Designing a minibinder for DCXR

The target is DCXR from Bugula neritina, or possibly one domain of it.

Target sequence: MGVAYGMSKAALDQFTRSLALDLAPKQVRVNSVNPGFTKTSIFEGIMPKEDVPGFLDSVATIYPLRKVGQPEEVAKAIAFLASSESSFSTGVLLECDGGVHMNTKVVP

Starting binder: SSSPSLFFAVRKSKGKITITLVLSPTALALLASQLKKNGSKDIKKAAKKSADSEAKFLKALGVEVDDEEREVFEEVLEIVFKKLKKLLQ

In silico complex, binder last:
């Protein structure tokens, strides 16, 4: 499948809802998390280590919460949707992105 | 560091197994890649390989998945892959 990277947020949302309907009779909930830019070690492989903090700070400026995400912040969102604390939620897409999806100045 | 992966949650309580599936753009991309790599004509085999891979990732993160839970993962993944294959046509 050569277009896996190209799936949009809208496609994820629609797939989530469609799958949730299919699996609900089996009592399987299906939800999704759409993370924003998240700090990972992969950036040390694509730029000098000394440049990484400045790069992340510049990305953070477009986020309403003025930070990029940490892996554990995304993991906690996933854990909530996986747990019984969300037992009445299925077919939901949770934005875990510091609010950036609401920033109209963000280019695609 | 984080690992982009499919997140299945399987709970056992009073002998009952419940499953939740939590997707992300990365998880969906991985599923599509696994479907292509593992043989889109043998969905059941692809689902088994994907379930085994996810169980290994979860174990490395300290989350144990027993054989019964893994079999339920496989069943759910068969449905996921069938629907994903139709979406990608």
């Amino acid at each position: 499948m050569g277009v896996a990277y190209g799936m949009s947020k809208a496609a994820l949302d629609q797939f989530t809802r469609s799958l949730a309907l299919d699996l609900a009779p089996k009592q399987v909930r299906v939800n999704s998390v759409n993370p924003g830019f998240t700090k990972t070690s992969i950036f040390e492989g694509i730029m000098p280590k000394e440049d990484v903090p400045g790069f992340l700070d510049s990305v953070a400026t477009i986020y309403p919460l003025r930070k990029v995400g940490q892996p554990e912040e995304v993991a906690k969102a996933i854990a909530f949707l996986a747990s019984s604390e969300s037992s009445f939620s299925t077919g939901v897409l949770l934005e875990c992105d510091g609010g950036v999806h609401m920033n109209t100045k963000v280019v695609p | 560091s984080s690992s982009p992966s499919l997140f299945f949650a399987v709970r056992k309580s009073k002998g009952k197994i419940t499953i939740t599936l939590v997707l992300s753009p990365t998880a969906l991309a991985l599923l599509a890649s696994q479907l292509k790599k593992n043989g889109s004509k043998d969905i059941k085999k692809a689902a088994k390989k994907s379930a085994d891979s996810e169980a290994k990732f979860l174990k490395a993160l300290g989350v144990e998945v027993d054989d019964e839970e893994r079999e339920v993962f496989e069943e759910v993944l068969e449905i996921v892959f069938k629907k994903l294959k139709k979406l990608l046509q």

Every structure and binding effect here is a computer prediction, and none has been measured.

How does V22M affect affinity? The binder's Val22, on its second strand, rests against Ile78, Leu81 and Ala82 of a target helix. Predicted affinity decreases, so the starting design remains the incumbent, the best so far. Methionine keeps those partners and reaches the target's Asn31, but its long, flexible chain probably fits less neatly than compact valine.

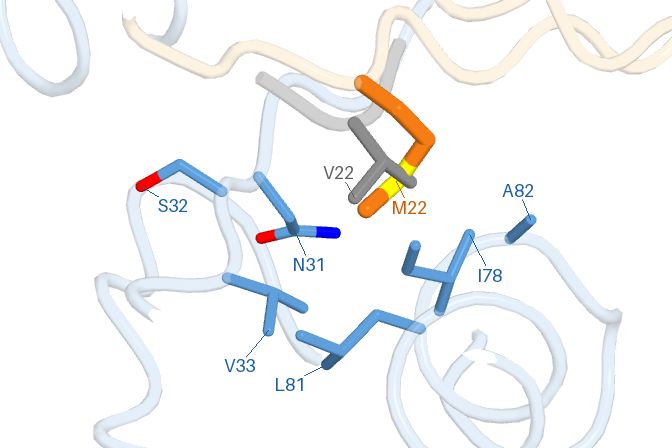
V22M near the target's Ile78, Leu81 and Ala82, with the old side chain gray, the new one orange and target residues blue. Each close-up shows one of several predicted models, with close polar atoms joined by dashes; some don't hold up in repeat predictions, and the text doesn't count them.

How does F7I+S24A+L87M look for binding? In the binder's loops, Phe7 touches the target's Ile78 and Ser24 grazes its Leu12 and Val33, while Leu87, on the third helix, meets the target's Phe15. The outlook is poor: modelled binding deteriorates. Those contacts survive and Met87 adds the target's Ala11, so they don't explain the decline or single out one replacement.

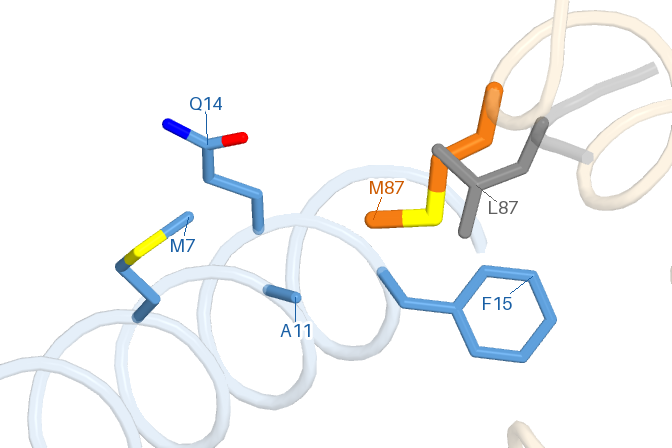
L87M beside the target's Ala11 and Phe15.

What does L23D do to binding? The binder's Leu23 lies against the target's Phe15 and Ser32, and its backbone hydrogen-bonds to Asn31 and Val33 of a target strand. Predicted binding weakens sharply, and no reliable bound arrangement emerges. Burying a charged aspartate beside an aromatic ring is likely too costly.

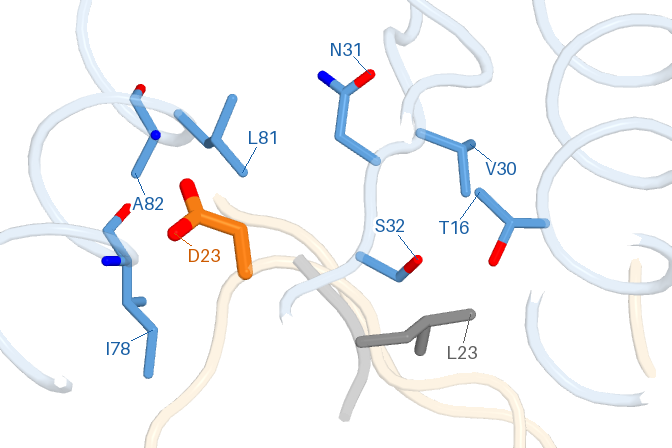
L23D laid onto the earlier design's pose, near the target's Val30, Asn31 and Ser32.

Is L21I+P25Q a better binder than the incumbent? The binder's Leu21 touches the target's Val30 and pairs its backbone with Arg29 and Asn31. Pro25, on the binder's first helix, meets the target's Leu12, Asn34 and Pro35. The variant is predicted to bind better and becomes the incumbent. Ile21 keeps its predecessor's contacts and adds the target's Val28, while Gln25 retains only Leu12. Isoleucine's branched shape suits strands and may help, though either replacement could be responsible.

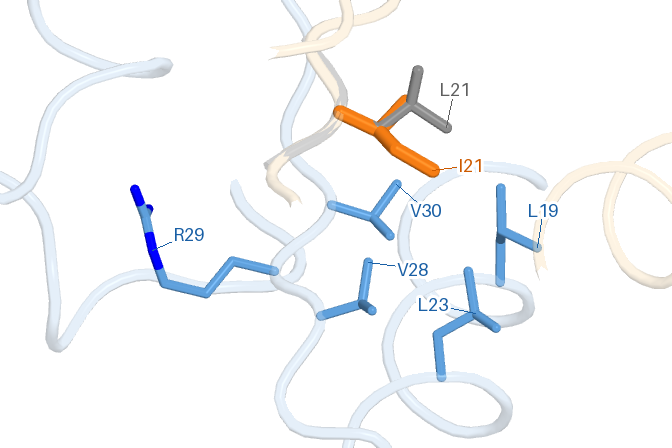
L21I beside the target's Val28, Arg29 and Val30.

Compared with the incumbent, does I21T improve binding? The binder's new Ile21 sits against the target's Val28 and Val30. No, computed binding declines steeply, leaving no dependable placement on the target. Threonine branches in the same way but is smaller and polar, which suggests that the two valines need a substantial nonpolar partner.

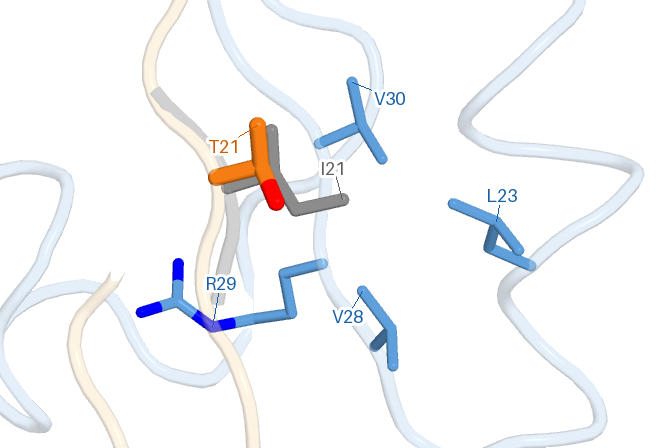
I21T near the target's Val28 and Val30.

Does L23W+E75Y tend to improve or spoil binding? The binder's Leu23 now touches the target's Phe15, Val30 and Ser32, and Glu75, on the third helix, only brushes the target's Lys26. The pair is predicted to spoil it badly. Trp23 adds contacts with the target's Thr16 and Leu19, including a hydrogen bond to Thr16, while Tyr75 finds no lasting partner. The bulky tryptophan may crowd its site, and removing a negative charge near Lys26 could also hurt.

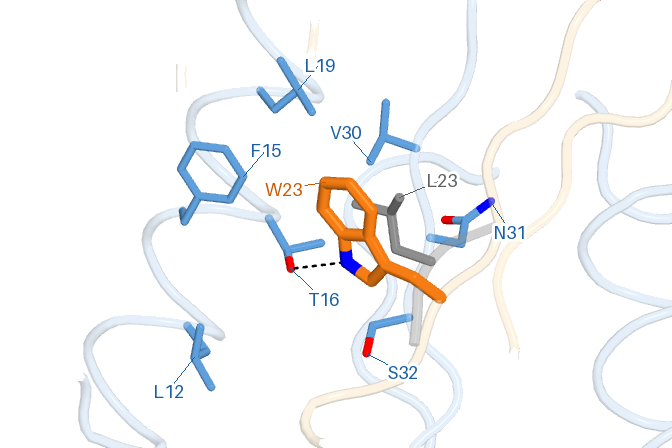
L23W among the target's Phe15, Thr16, Leu19 and Ser32.

What is the effect of L23I on affinity? This replaces the same binder leucine, against the target's Phe15, Val30 and Ser32, with its isomer. Expected affinity falls a long way. Isoleucine preserves the backbone hydrogen bonds but loses Val30. Being hydrophobic is apparently not enough here, and the position of the side chain's branch seems to matter.

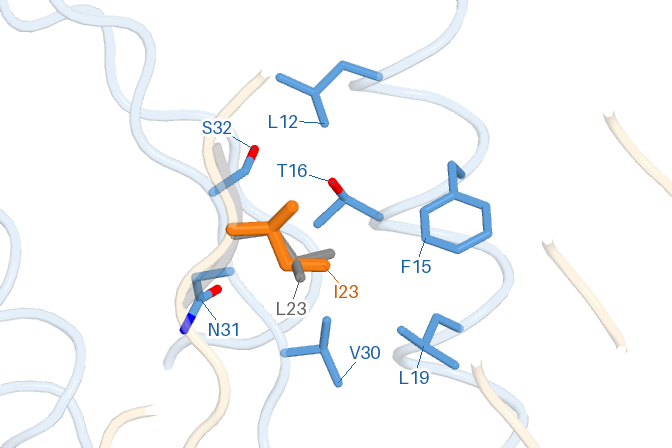
L23I near the target's Phe15, Val30 and Ser32.

What is the outlook for A9F+A32S+K36Y? Ala9, on the binder's first strand, just reaches the target's Ala82, while Ala32 and Lys36, on its first helix, have no steady target partners. It is promising: modelled binding improves, and all three replacements are carried forward. Phe9 settles against the target's Ile78 and Ala82, whereas Ser32 and Tyr36 stay out of contact. Covering more of that nonpolar helix face is a plausible reason, although Phe9 is never tested alone.

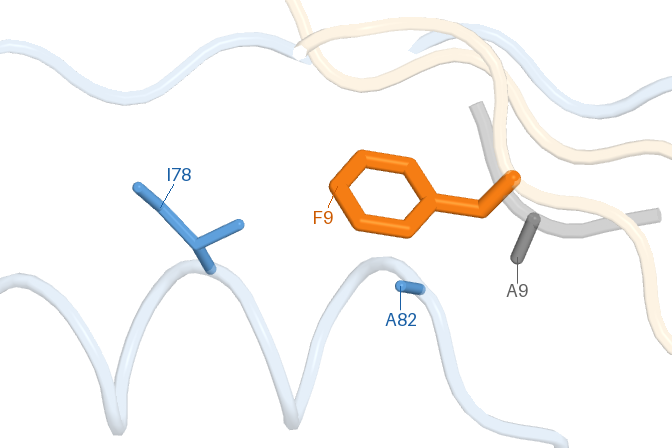
A9F beside the target's Ile78 and Ala82.

What happens to binding with V22L+L87F? The binder's Val22 contacts the target's Ile78, Leu81 and Ala82, and its Leu87 contacts the target's Phe15. Binding is predicted to weaken greatly. Leu22 gives up Ala82 and extends to the target's Asn31, Ser32 and Val33, while Phe87 adds the target's Met7, Ala11 and Gln14. The binder's Phe9 also loses Ile78. Given the methionine result, an oversized residue at position 22 is a reasonable suspect.

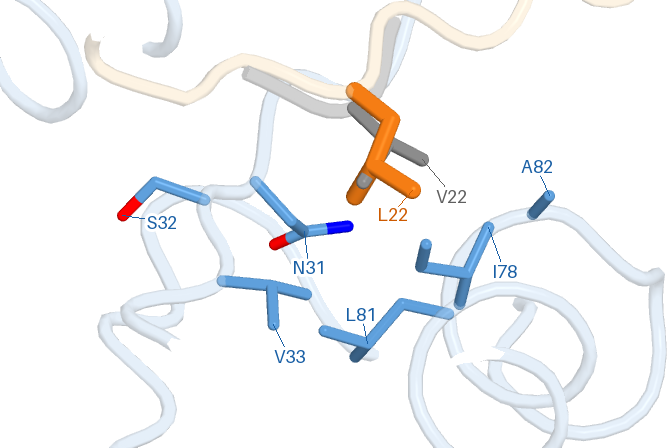
V22L among the target's Asn31, Val33, Ile78 and Leu81.

Would you agree that V10A binds better than the incumbent? Val10, on the binder's first strand, makes no sustained contact with the target. The prediction agrees, and this variant becomes the incumbent. Alanine makes no such contact either, so the interface offers no explanation. The smaller side chain might let the binder's own fold settle more favorably.

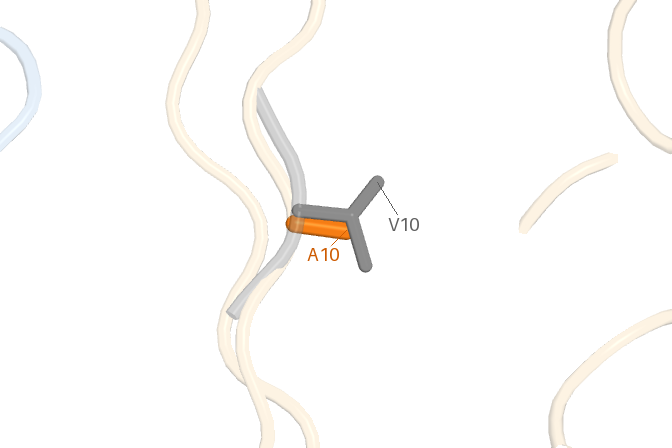
V10A, with no target residue close enough to draw.

Does L23F+K83E improve on the incumbent? The binder's Leu23 rests on the target's Phe15 and Ser32. Lys83, on its third helix, lies along the target's Phe15, Ser18, Leu19 and Asp22, hydrogen-bonding to Ser18 and forming a salt bridge with Asp22. No, predicted binding drops sharply, and the model cannot place the binder with confidence. Phenylalanine may fit poorly, glutamate would be expected to repel Asp22, and either could be enough.

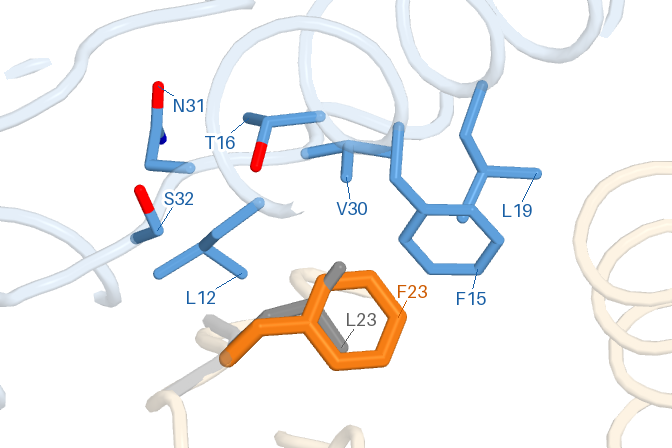
L23F near the target's Phe15, Val30 and Ser32.

Is A46L likely to help or hurt binding? Ala46 belongs to the binder's second helix and has no regular contact with the target. It seems to do neither in the model, and the incumbent stays. Leucine also remains clear of the target, so its extra bulk presumably has little to act on.

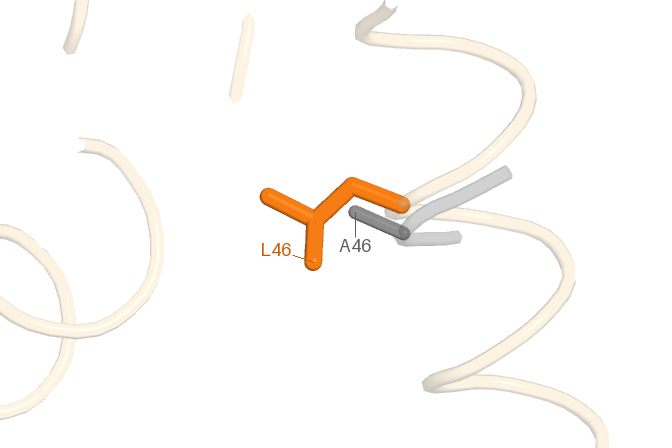
A46L, with no target residue within drawing range.

How does affinity respond to S2I+V80M+L87F? The binder's Ser2 is in a loop with no steady target contact, while Val80 and Leu87, on the third helix, touch the target's Leu19 and Phe15 respectively. There is no discernible effect on predicted affinity, and the variant is set aside. Ile2 finds no partner, Met80 keeps Leu19, and Phe87 adds the target's Ala11. This helix face seems to tolerate larger nonpolar residues, which strengthens the suspicion that V22L caused the earlier drop.

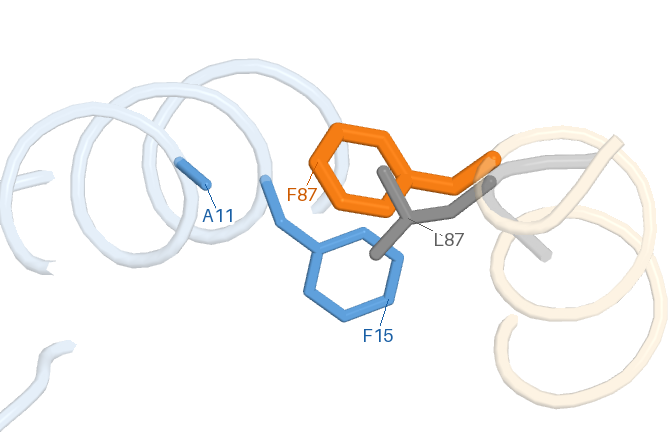
L87F beside the target's Ala11 and Phe15.

How does T20A+A27V fare? Thr20, on the binder's second strand, touches the target's Arg29 and Ala82, and Ala27, on its first helix, has no stable target partner. The result is unremarkable, with computed binding about unchanged, so neither replacement is kept. Ala20 retains Ala82 but loses Arg29, and Val27 stays out of contact. Threonine's contact with Arg29 appears dispensable, unless the two changes offset each other.

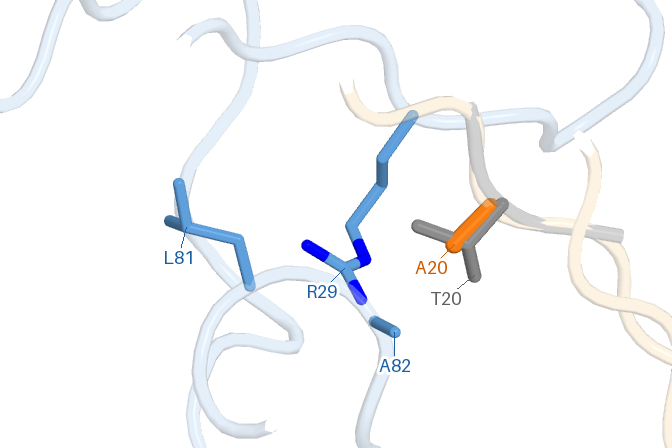
T20A near the target's Arg29, Leu81 and Ala82.

What does T20A+S32V do to binding? The binder's Thr20 again starts against the target's Arg29 and Ala82, while the binder's Ser32 has no consistent target contact. Modelled binding becomes much weaker. Ala20 keeps only Ala82, Val32 meets the target's Val3, and the binder's Phe9 slips off Ile78. Since T20A was tolerated alongside A27V, S32V is the likelier cause. Valine is less comfortable in helices and may shift how the binder sits.

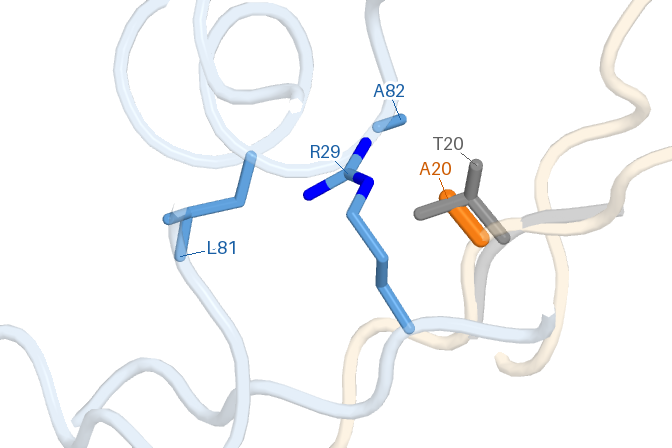
T20A with the target's Arg29 and Ala82.

Does I79E make a better binder than the incumbent? Ile79, on the binder's third helix, lies against the target's Leu23 and Lys26. No, it is predicted to bind far worse. Glu79 still touches the target's Leu23 but loses Lys26, and the binder's Val76 loses its own contact with that leucine. A nearby lysine might seem to invite a negative charge, but the patch apparently needs nonpolar cover more.

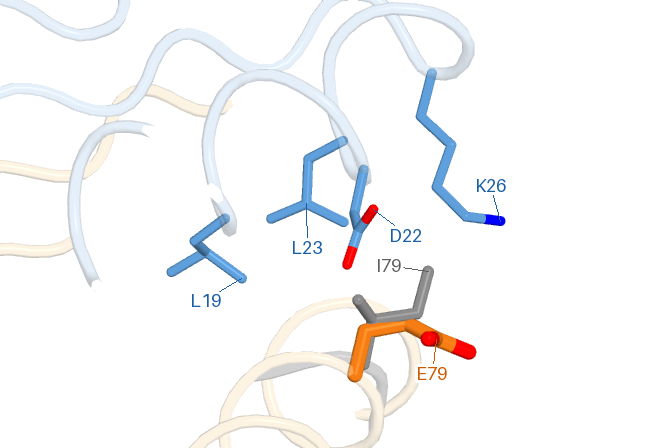
I79E near the target's Leu19, Asp22, Leu23 and Lys26.

Set against the incumbent, does V22A improve binding? The binder's Val22 sits against the target's Ile78, Leu81 and Ala82. No, expected binding declines steeply. Alanine only skims the target's Asn31 and Ile78, probably leaving a gap. With the larger side chains also faring poorly, valine seems to be the best-fitting size of those tried.

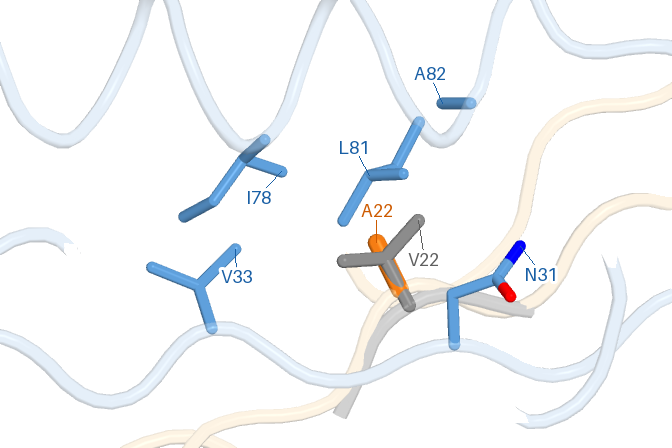
V22A near the target's Ile78, Leu81 and Ala82.

The best design overall carries A9F+V10A+L21I+P25Q+A32S+K36Y. It is predicted to bind far better than the starting design, with a confidently modelled interface.

Final binder: SSSPSLFFFARKSKGKITITIVLSQTALALLSSQLYKNGSKDIKKAAKKSADSEAKFLKALGVEVDDEEREVFEEVLEIVFKKLKKLLQ

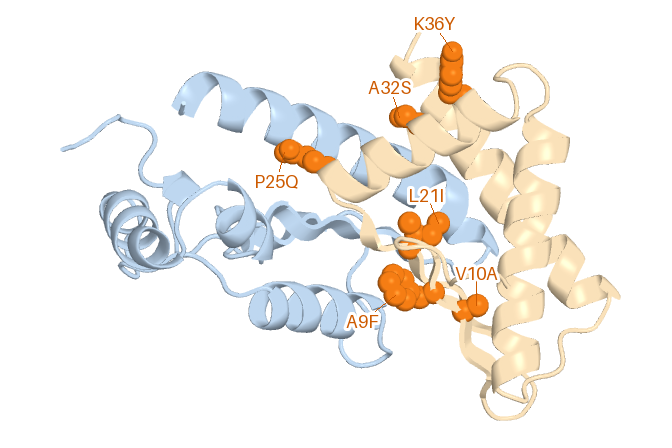
The final complex, with the target pale blue, the binder pale orange and side chains that differ from the start as orange spheres.

The predictions favor a binder whose second strand pairs with the target's Arg29, Asn31 and Val33 through backbone hydrogen bonds and presents closely fitted nonpolar side chains. Binder position 21 does well with isoleucine against the target's Val28 and Val30. Position 22 prefers valine against the target's Ile78, Leu81 and Ala82, and position 23 prefers leucine against the target's Phe15 and Ser32. The best design also places Phe9 over the target's Ile78 and Ala82, and Leu28 against its Leu12 and Phe15.

On the binder's third helix, the models favor nonpolar residues at 76, 79, 80, 84 and 87, covering the target's Phe15, Leu19 and Leu23. The binder's Lys83 and Glu75 supply complementary charges for the target's Asp22 and Lys26, though neither is tested alone. Positions 20, 80 and 87 appear more forgiving, and alanine is preferred to valine at 10.

The predictions argue against polar or charged replacements at binder positions 21, 23 and 79, resizing 22, reshaping 23, and probably valine at 32. Several variants gain contacts yet lose predicted affinity, so this target seems to reward close fit more than added bulk.